# Reading a Nanobody Interface on RaiA

The target is RaiA, a ribosome-associated translation inhibitor from Vibrio, and the binder is a nanobody. The target chain shown may be only one domain of the protein.

Target sequence: MKVNMTGKNIELTSAIRAHIESKFKKLEKWQVDIISCQATISEEPNKQKKIEAVISVPKGQLIASASQEDLYAAINEVEQKLERQLNKLRHKPSARRAEKPELEPVE

Starting nanobody sequence: QVQLQESGGGLVAAGGSLRLSCAASGNVSSILRSGWYRQAPGKERELVASIATGGGTAYADSVKGRFTISRDNAKNTVYLAMASLKPEDTAVYYCAASDSYIVYGGGLDEDDYDYWGQGTQVTVSS

Here is the predicted structure of the unmutated complex.
Amino acid sequence: MKVNMTGKNIELTSAIRAHIESKFKKLEKWQVDIISCQATISEEPNKQKKIEAVISVPKGQLIASASQEDLYAAINEVEQKLERQLNKLRHKPSARRAEKPELEPVE
Amino acid sequence: QVQLQESGGGLVAAGGSLRLSCAASGNVSSILRSGWYRQAPGKERELVASIATGGGTAYADSVKGRFTISRDNAKNTVYLAMASLKPEDTAVYYCAASDSYIVYGGGLDEDDYDYWGQGTQVTVSS
């Protein structure tokens, strides 16, 4: 899977790019047509590294973000969040005005 | 982990105004979407307003033109400015936030919020 990457205040080395592509390749198993992947990687105050990902699919977009001191950990976290979102997308009714499932607070 | 704390609730006369605040702490830089929900006695919890970090907003029809959601990034705080309050606005108001969301079917249809506040009571008297 090709991931379009942008760095803000951070150099995207070939090792970083390879890790993102390897992790995001796991998203292909969810059998959802992925039109494009965008990842924005930035360094933030207090040594935090942030990654924001936008996944385009035929009926919408999945957006997820993670921030950690270890960039590789943030990449792993955002990939896991996108997997949860892909799983939810697979269980949604087909395209119509559909109301969202009711919120269920953690408890 | 993200913690949310609401404030600004209380008793107000019909036609009056309140501003609710939701202060976020913890790993706040990952928050992509925030929202306000409310639950009146005997009713289901409903979305009132939401805001994404890109600036998009959504409002329930019952509050359009009277309520405004906004965000102060410097304070990591989301506000709900409520004007022209009516007795039917009486409810517990909950702040919610998420570090992910889905845009589906042309709108911000994904209400899968991961973090919730404890709620603040708003009571509008006749």

Residues are numbered sequentially along each chain. Every structure here, and every gain, loss or standstill, is a computed estimate, not a measurement.

In the starting model, the nanobody's third loop (CDR3) lies along a target strand. Binder residues Asp99, Tyr101, Val103 and Gly105 pair backbone to backbone with target residues Ser65, Ile63, Gln61 and Lys59. Beside that strand, a target helix offers Lys81, Gln85, Lys88 and Leu89. The binder's first loop (CDR1) covers the strand's far end, around target residues Ala64 to Ser67. Each round below tests substitutions against the parent sequence, the best design so far.

## Round 1: Position 100

How is binding affected by arginine in place of Ser100?

Ser100 sits in CDR3, where its small side chain packs against the target's Ala64.

Negatively, by prediction. Arg100 still packs on Ala64 and adds contacts with the target's Lys81, Arg84 and Gln85, including a hydrogen bond to Gln85. The likely trouble is charge: arginine brings a positive group close to the target's Arg84. The binder also settles differently, and the parent sequence stays unchanged.

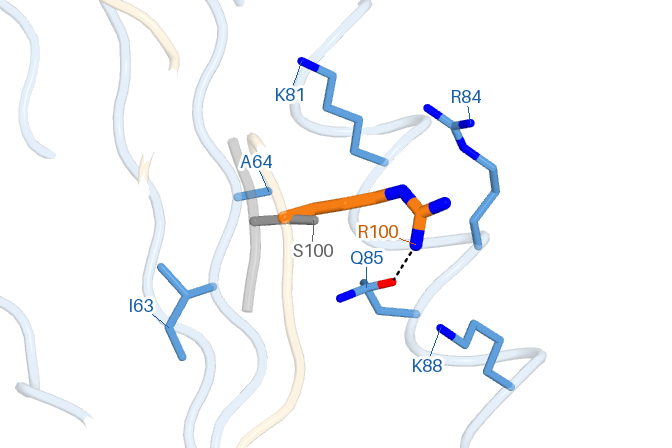
Arginine in place of Ser100, with the old side chain in gray, the new one in orange and target residues, including Ala64, Arg84 and Gln85, in blue. Only one of the repeated predictions is pictured each time, with dashes for its possible hydrogen bonds; the text follows the consensus of the predictions, so the two can differ.

## Round 2: Positions 30 and 58

Could threonine in place of Ser30, together with asparagine in place of Ala58, give the binder a tighter hold on the target?

Ser30, in CDR1, packs on the target's Ser65 and Ala66. Ala58, in the second loop (CDR2), has no steady target contact.

Yes, a tighter hold is predicted. Thr30 packs on Ala66 and Ser67, while Asn58 still finds no steady partner. Threonine's extra methyl group may help on this small-residue surface, but the pair is tested only together, so neither substitution earns the credit. Both join the parent sequence.

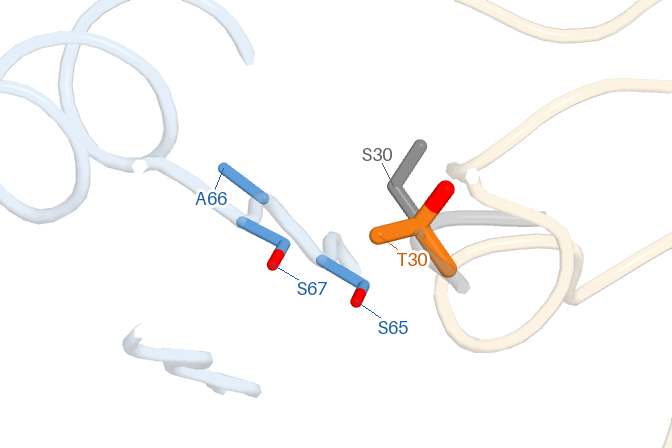
Threonine in place of Ser30, beside target residues Ser65, Ala66 and Ser67.

## Round 3: Position 103

Does isoleucine in place of Val103 compromise binding relative to the parent sequence?

Val103 is in the stretch of CDR3 that pairs with the target strand, bonded backbone to backbone with Gln61.

No, it is predicted to match it. Ile103 keeps the same backbone pairing. The two side chains are both greasy and branched, differing by one carbon, which probably explains the small effect. The parent sequence keeps Val103.

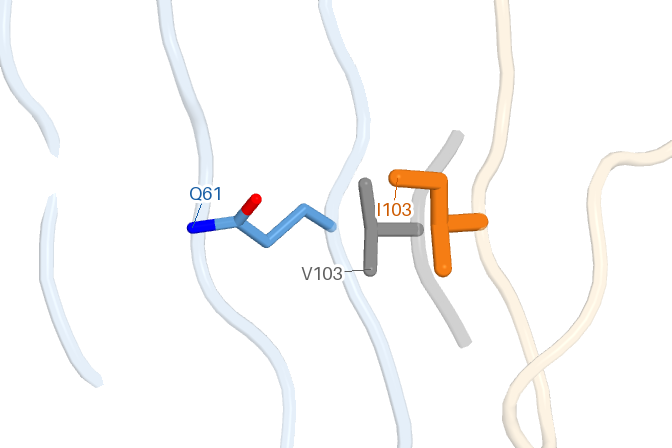
Isoleucine in place of Val103, beside target residue Gln61.

## Round 4: Position 104

How is binding affected by glycine in place of Tyr104?

Tyr104, in CDR3, lays its ring against the target's Lys59 and Leu89, bridging strand and helix.

Very negatively, according to the model. Gly104 has only marginal contact with the target's Glu102, and the binder shifts. Elsewhere, the binder's Asp109 loses its salt bridge with Lys92. The simplest inference is that glycine, having no side chain, cannot replace the tyrosine's broad contact. Tyr104 stays.

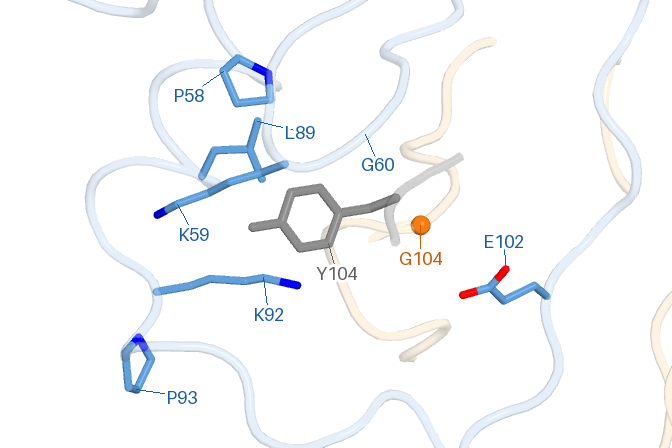
Glycine in place of Tyr104, with target residues including Lys59, Leu89 and Glu102.

## Round 5: Positions 109 and 111

Could glycine in place of Asp109, together with glutamate in place of Asp111, give the binder a tighter hold on the target?

Both aspartates sit late in CDR3 and form salt bridges with target lysines: Asp109 with Lys92, Asp111 with Lys88.

Yes, the predicted hold is tighter. Gly109 lies loosely near the target's Arg96 and Arg97, while Glu111 forms a salt bridge with Arg97. The binder moves, and two more salt bridges appear: its Arg33 with the target's Glu99, and its Glu44 with Arg96. This better matching of opposite charges plausibly drives the gain, though the two substitutions cannot be separated. Both are carried forward.

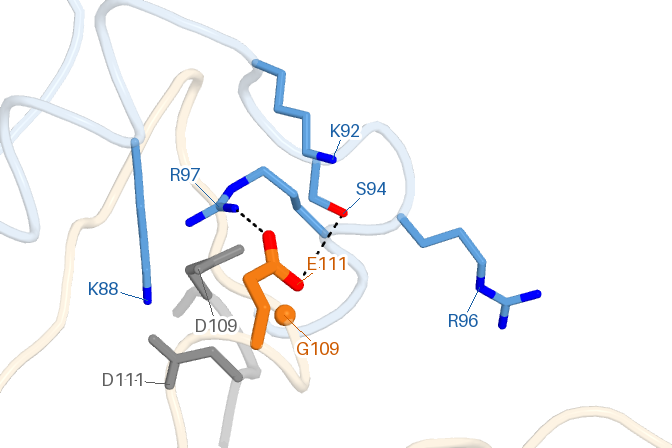
Glycine in place of Asp109 and glutamate in place of Asp111, with target residues including Lys88, Lys92, Arg96 and Arg97.

## Round 6: Positions 102 and 108

Does phenylalanine in place of both Ile102 and Leu108 compromise binding relative to the parent sequence?

Ile102, in CDR3, packs on the target's Leu62 and Leu89. Leu108, further along the loop, packs on Glu99 and Pro101 and pairs its backbone with Glu99.

Yes, the model has it compromising binding severely. Phe102 spreads over more of the target, from Val57 to Leu62 and across to Leu89, but Phe108 hardly meets Glu99. The binder shifts, and the salt bridge between its Glu44 and the target's Arg96 disappears. Two bulky rings may be too large for this arrangement, though which one does the harm is unresolved. The parent sequence is unchanged.

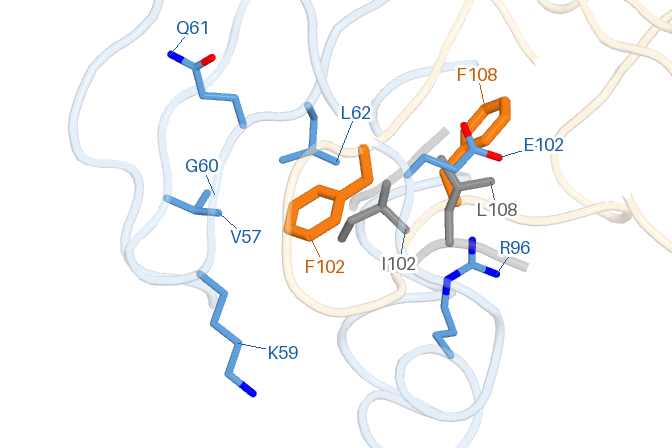
Phenylalanine in place of Ile102 and of Leu108, with target residues including Lys59, Leu62 and Arg96.

## Round 7: Positions 104 and 107

How is binding affected by asparagine in place of both Tyr104 and Gly107?

In the current parent sequence, Tyr104 packs on the target's Leu89 and Pro93. Gly107, also in CDR3, makes a backbone hydrogen bond to Arg97.

Negatively, and by a large predicted margin. Asn104 only skirts Lys59 and Gly60, and Asn107 only skirts Lys92. The binder's Arg33 and Glu44 lose their salt bridges with Glu99 and Arg96. A small polar side chain is probably a poor stand-in for tyrosine's ring, but the contribution of position 107 remains unknown. Neither substitution is kept.

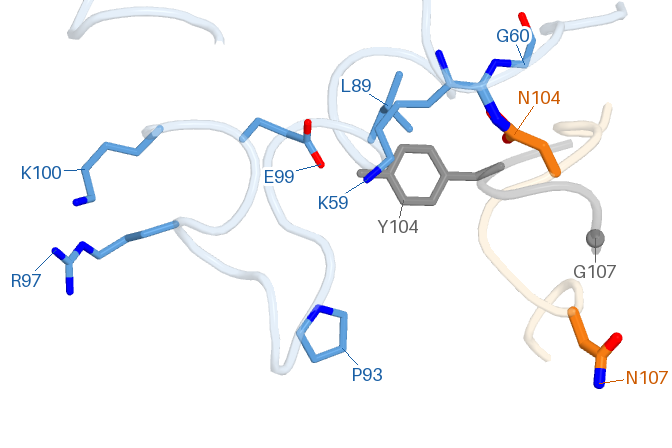
Asparagine in place of Tyr104 and of Gly107, with target residues including Leu89, Pro93 and Arg97.

## Round 8: Positions 99 and 101

Could threonine in place of Asp99, together with serine in place of Tyr101, give the binder a tighter hold on the target?

Both residues pair with the target strand through their backbones. Asp99 also forms a salt bridge with Lys81, and Tyr101 packs on Ile63.

No, a much looser hold is predicted. The backbone pairing survives at both positions, but Thr99 has only a hydrogen bond to Lys81, and Ser101 no longer packs on Ile63. Losing a negative charge and an aromatic ring together is a reasonable explanation, with the shares unknown. Asp99 and Tyr101 remain.

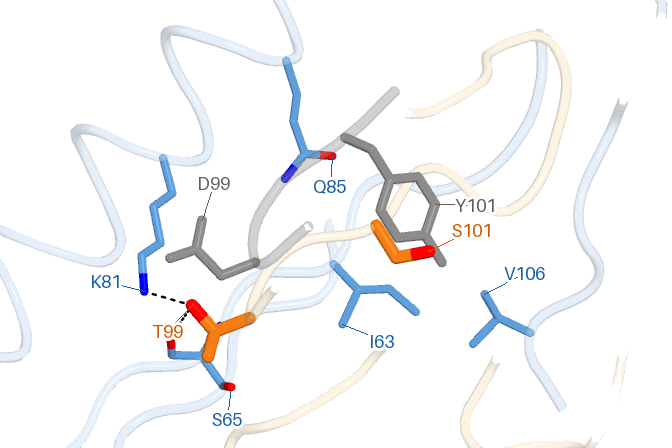
Threonine in place of Asp99 and serine in place of Tyr101, with target residues including Ile63, Ser65 and Lys81.

## Round 9: Positions 32 and 101

Does tryptophan in place of Leu32, together with asparagine in place of Tyr101, compromise binding relative to the parent sequence?

Leu32, in CDR1, packs on the target's Ile63, Ala64 and Ser65. Tyr101 reaches Ile63 from CDR3.

Yes, predicted binding is badly compromised. The model does not settle on a trustworthy placement for this variant, so its contacts cannot be read, and they offer no explanation. The parent sequence stands.

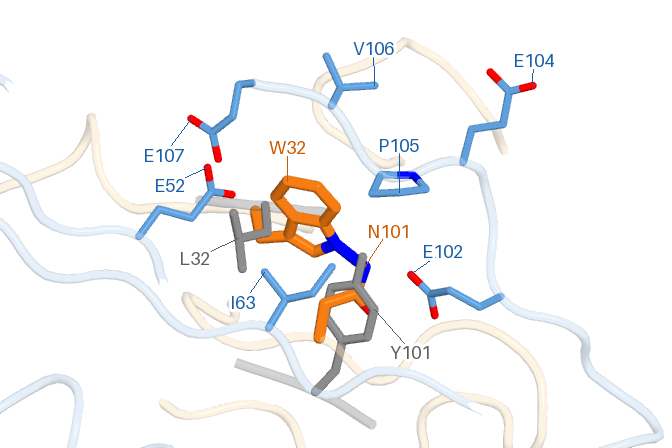
Tryptophan in place of Leu32 and asparagine in place of Tyr101, with target residues including Glu52 and Ile63.

## Round 10: Positions 32 and 103

How is binding affected by methionine in place of Leu32, together with threonine in place of Val103?

Leu32 packs on the target's Ile63, Ala64 and Ser65. Val103 packs on Pro101 and Leu103 while its backbone pairs with Gln61.

Negatively again, and strongly, in the model's estimate. Met32 touches Glu52, Ile63 and Ser65. Thr103 keeps the backbone pairing and adds a side-chain hydrogen bond to Gln61's backbone, but its packing on Pro101 and Leu103 is gone. Swapping a greasy side chain for a more polar one may cost more than the new bond returns, although Met32 could share the blame. Neither substitution is adopted.

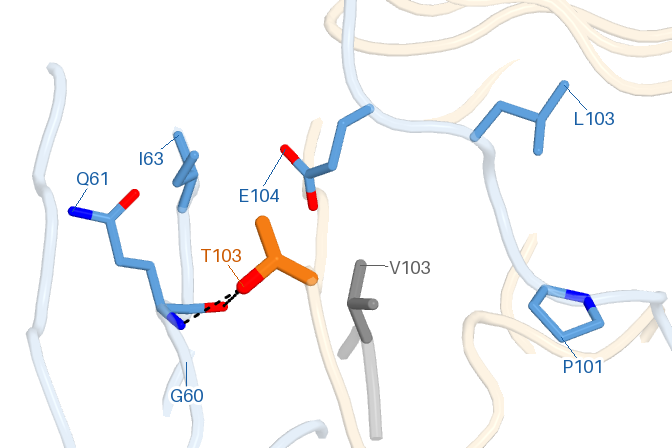
Threonine in place of Val103, with target residues including Gln61, Pro101 and Leu103.

## Round 11: Positions 103 and 114

Could tyrosine in place of Val103, together with asparagine in place of Asp114, give the binder a tighter hold on the target?

Val103 has the contacts just described. Asp114, at the end of CDR3, forms a salt bridge with the target's Arg84.

No, the hold is predicted to be far looser. Tyr103 retains the backbone pairing and the packing on Pro101, but not on Leu103. Asn114 has no steady target contact, as might follow from removing the charge that attracts Arg84. The two effects cannot be told apart, and both original residues stay.

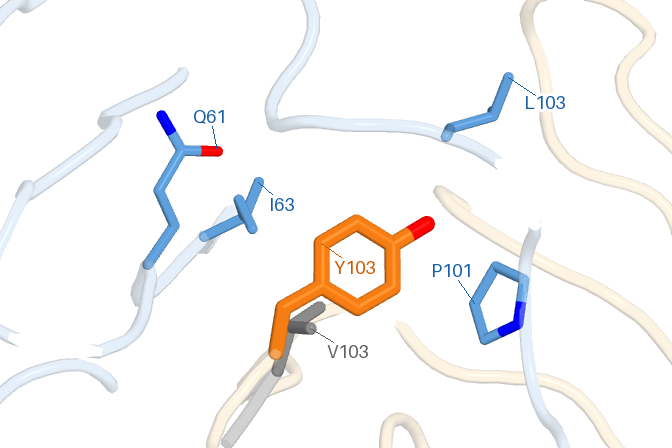
Tyrosine in place of Val103, beside target residues Gln61, Ile63, Pro101 and Leu103.

## Round 12: Position 102

Does leucine in place of Ile102 compromise binding relative to the parent sequence?

Ile102 packs on the target's Leu62 and Leu89, and its backbone bonds to Arg97.

No, it is a predicted improvement. Leu102 keeps those contacts, also packs on Lys88, and gains a backbone hydrogen bond to Gln85. Leucine is the same size and just as greasy but branches differently, which may suit this pocket better. As the only substitution here, it accounts for the gain, and it joins the parent sequence.

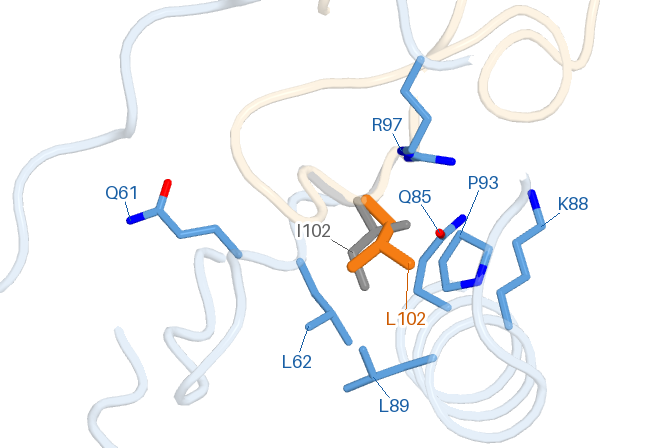
Leucine in place of Ile102, with target residues including Leu62, Gln85, Lys88 and Leu89.

## Round 13: Position 109

How is binding affected by glutamine in place of Gly109?

Gly109 lies loosely near the target's Arg96 and Arg97.

Negatively, with a large predicted loss. Gln109 does find a partner, packing on and hydrogen bonding to Lys92. But the binder shifts, and its Arg33 and Glu44 lose their salt bridges with Glu99 and Arg96. A long side chain here probably disturbs the arrangement that supports those charge pairs. Gly109 stays.

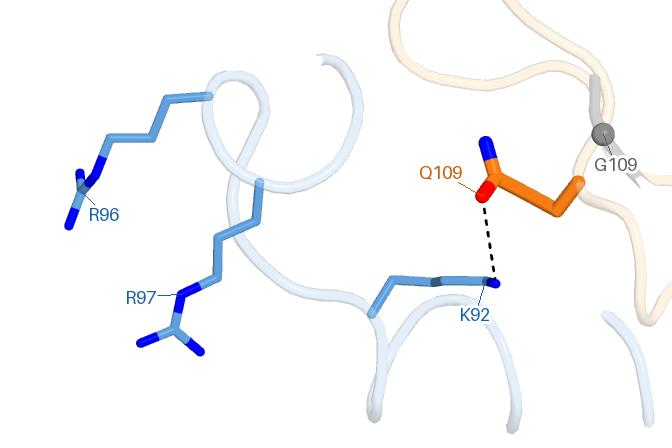
Glutamine in place of Gly109, beside target residues Lys92, Arg96 and Arg97.

## Round 14: Position 106

Could lysine in place of Gly106 give the binder a tighter hold on the target?

Gly106, in CDR3, lightly brushes the target's Glu99, Lys100 and Pro101.

No, the model predicts a far looser hold. Lys106 makes only slight contact with Ser94 and Lys100, and the salt bridge between the binder's Glu44 and Arg96 is lost as the binder moves. Adding a long, positively charged side chain near Lys100 is a likely cause. The parent sequence keeps its glycine.

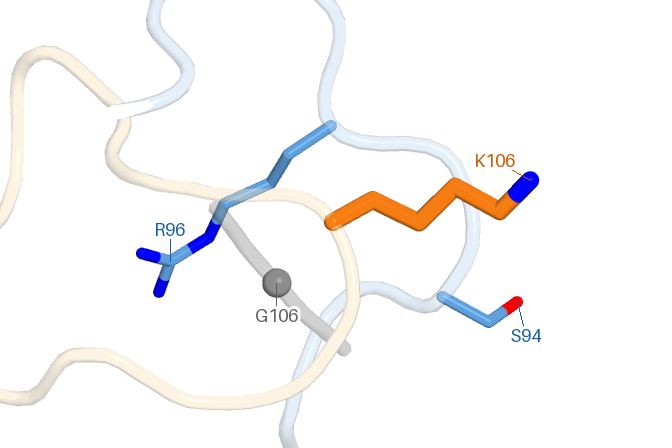
Lysine in place of Gly106, with the old binder laid onto the new pose, beside target residues Ser94 and Arg96.

## Round 15: Position 58

Does serine in place of Asn58 compromise binding relative to the parent sequence?

Asn58 now packs on the target's Glu99, and its side chain hydrogen bonds to the backbone of Lys100.

No, predicted binding matches it. Ser58 has only faint contact with the same two residues. The lost contacts therefore seem to contribute little in the model. Asn58 is retained.

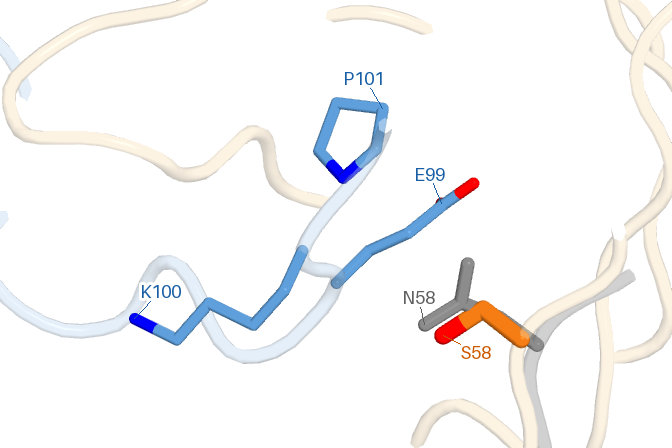
Serine in place of Asn58, beside target residues Glu99, Lys100 and Pro101.

## Round 16: Positions 104 and 108

How is binding affected by phenylalanine in place of Tyr104, together with proline in place of Leu108?

Tyr104 packs on the target's Lys59, Leu89, Pro93 and Arg97. Leu108 pairs its backbone with Ala98 and Glu99 and packs on Glu99 and Pro101.

Negatively, and the predicted drop is large. Phe104 still covers Lys59 and Leu89, but Pro108 has no steady target contact. Proline is generally a poor fit for strand-like backbone pairing, a plausible reason for the loss, though the change at 104 may also matter. Neither substitution is kept.

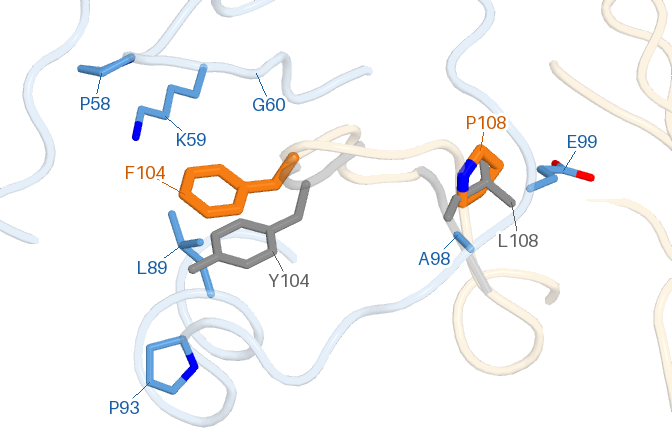
Phenylalanine in place of Tyr104 and proline in place of Leu108, with target residues including Lys59, Leu89, Ala98 and Glu99.

## The best design

The best design is the parent sequence set in round 12. It carries Thr30, Asn58, Leu102, Gly109 and Glu111, and is predicted to bind far better than the starting nanobody.

Final nanobody sequence: QVQLQESGGGLVAAGGSLRLSCAASGNVSTILRSGWYRQAPGKERELVASIATGGGTNYADSVKGRFTISRDNAKNTVYLAMASLKPEDTAVYYCAASDSYLVYGGGLGEEDYDYWGQGTQVTVSS

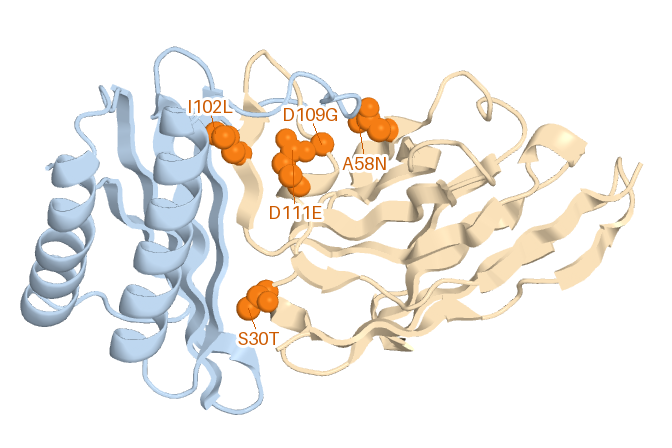
The whole final complex, with the target in pale blue, the binder in pale orange and the side chains that differ from the start as orange spheres.

## What this target wants from a binder

The predictions favor a CDR3 that pairs with the target strand from Lys59 to Ser65 and fills the groove beside it with well-sized side chains. Position 102 wants a medium greasy residue, with leucine ahead of isoleucine. Position 104 wants a large aromatic: glycine alone is very costly, and asparagine and phenylalanine also fail, though each alongside another change. Position 103 accepts valine or isoleucine, while threonine and tyrosine appear only in losing pairs.

Tyr101 and Leu32, which both meet Ile63, look worth keeping, as does Leu108 near Glu99 and Pro101, but all three are tested only in combination. At the small Ala64 contact, serine at position 100 is favored over arginine.

Charge matters too. The target's Lys81, Lys88, Arg96 and Arg97 suit acidic partners, such as the binder's Asp99, Glu44 and Glu111, while its Glu99 suits Arg33. Extra positive charge near Arg84 or Lys100 is best avoided. So are long side chains at positions 106 and 109, where glycine is favored. Position 58 is more forgiving, with asparagine and serine predicted to perform alike.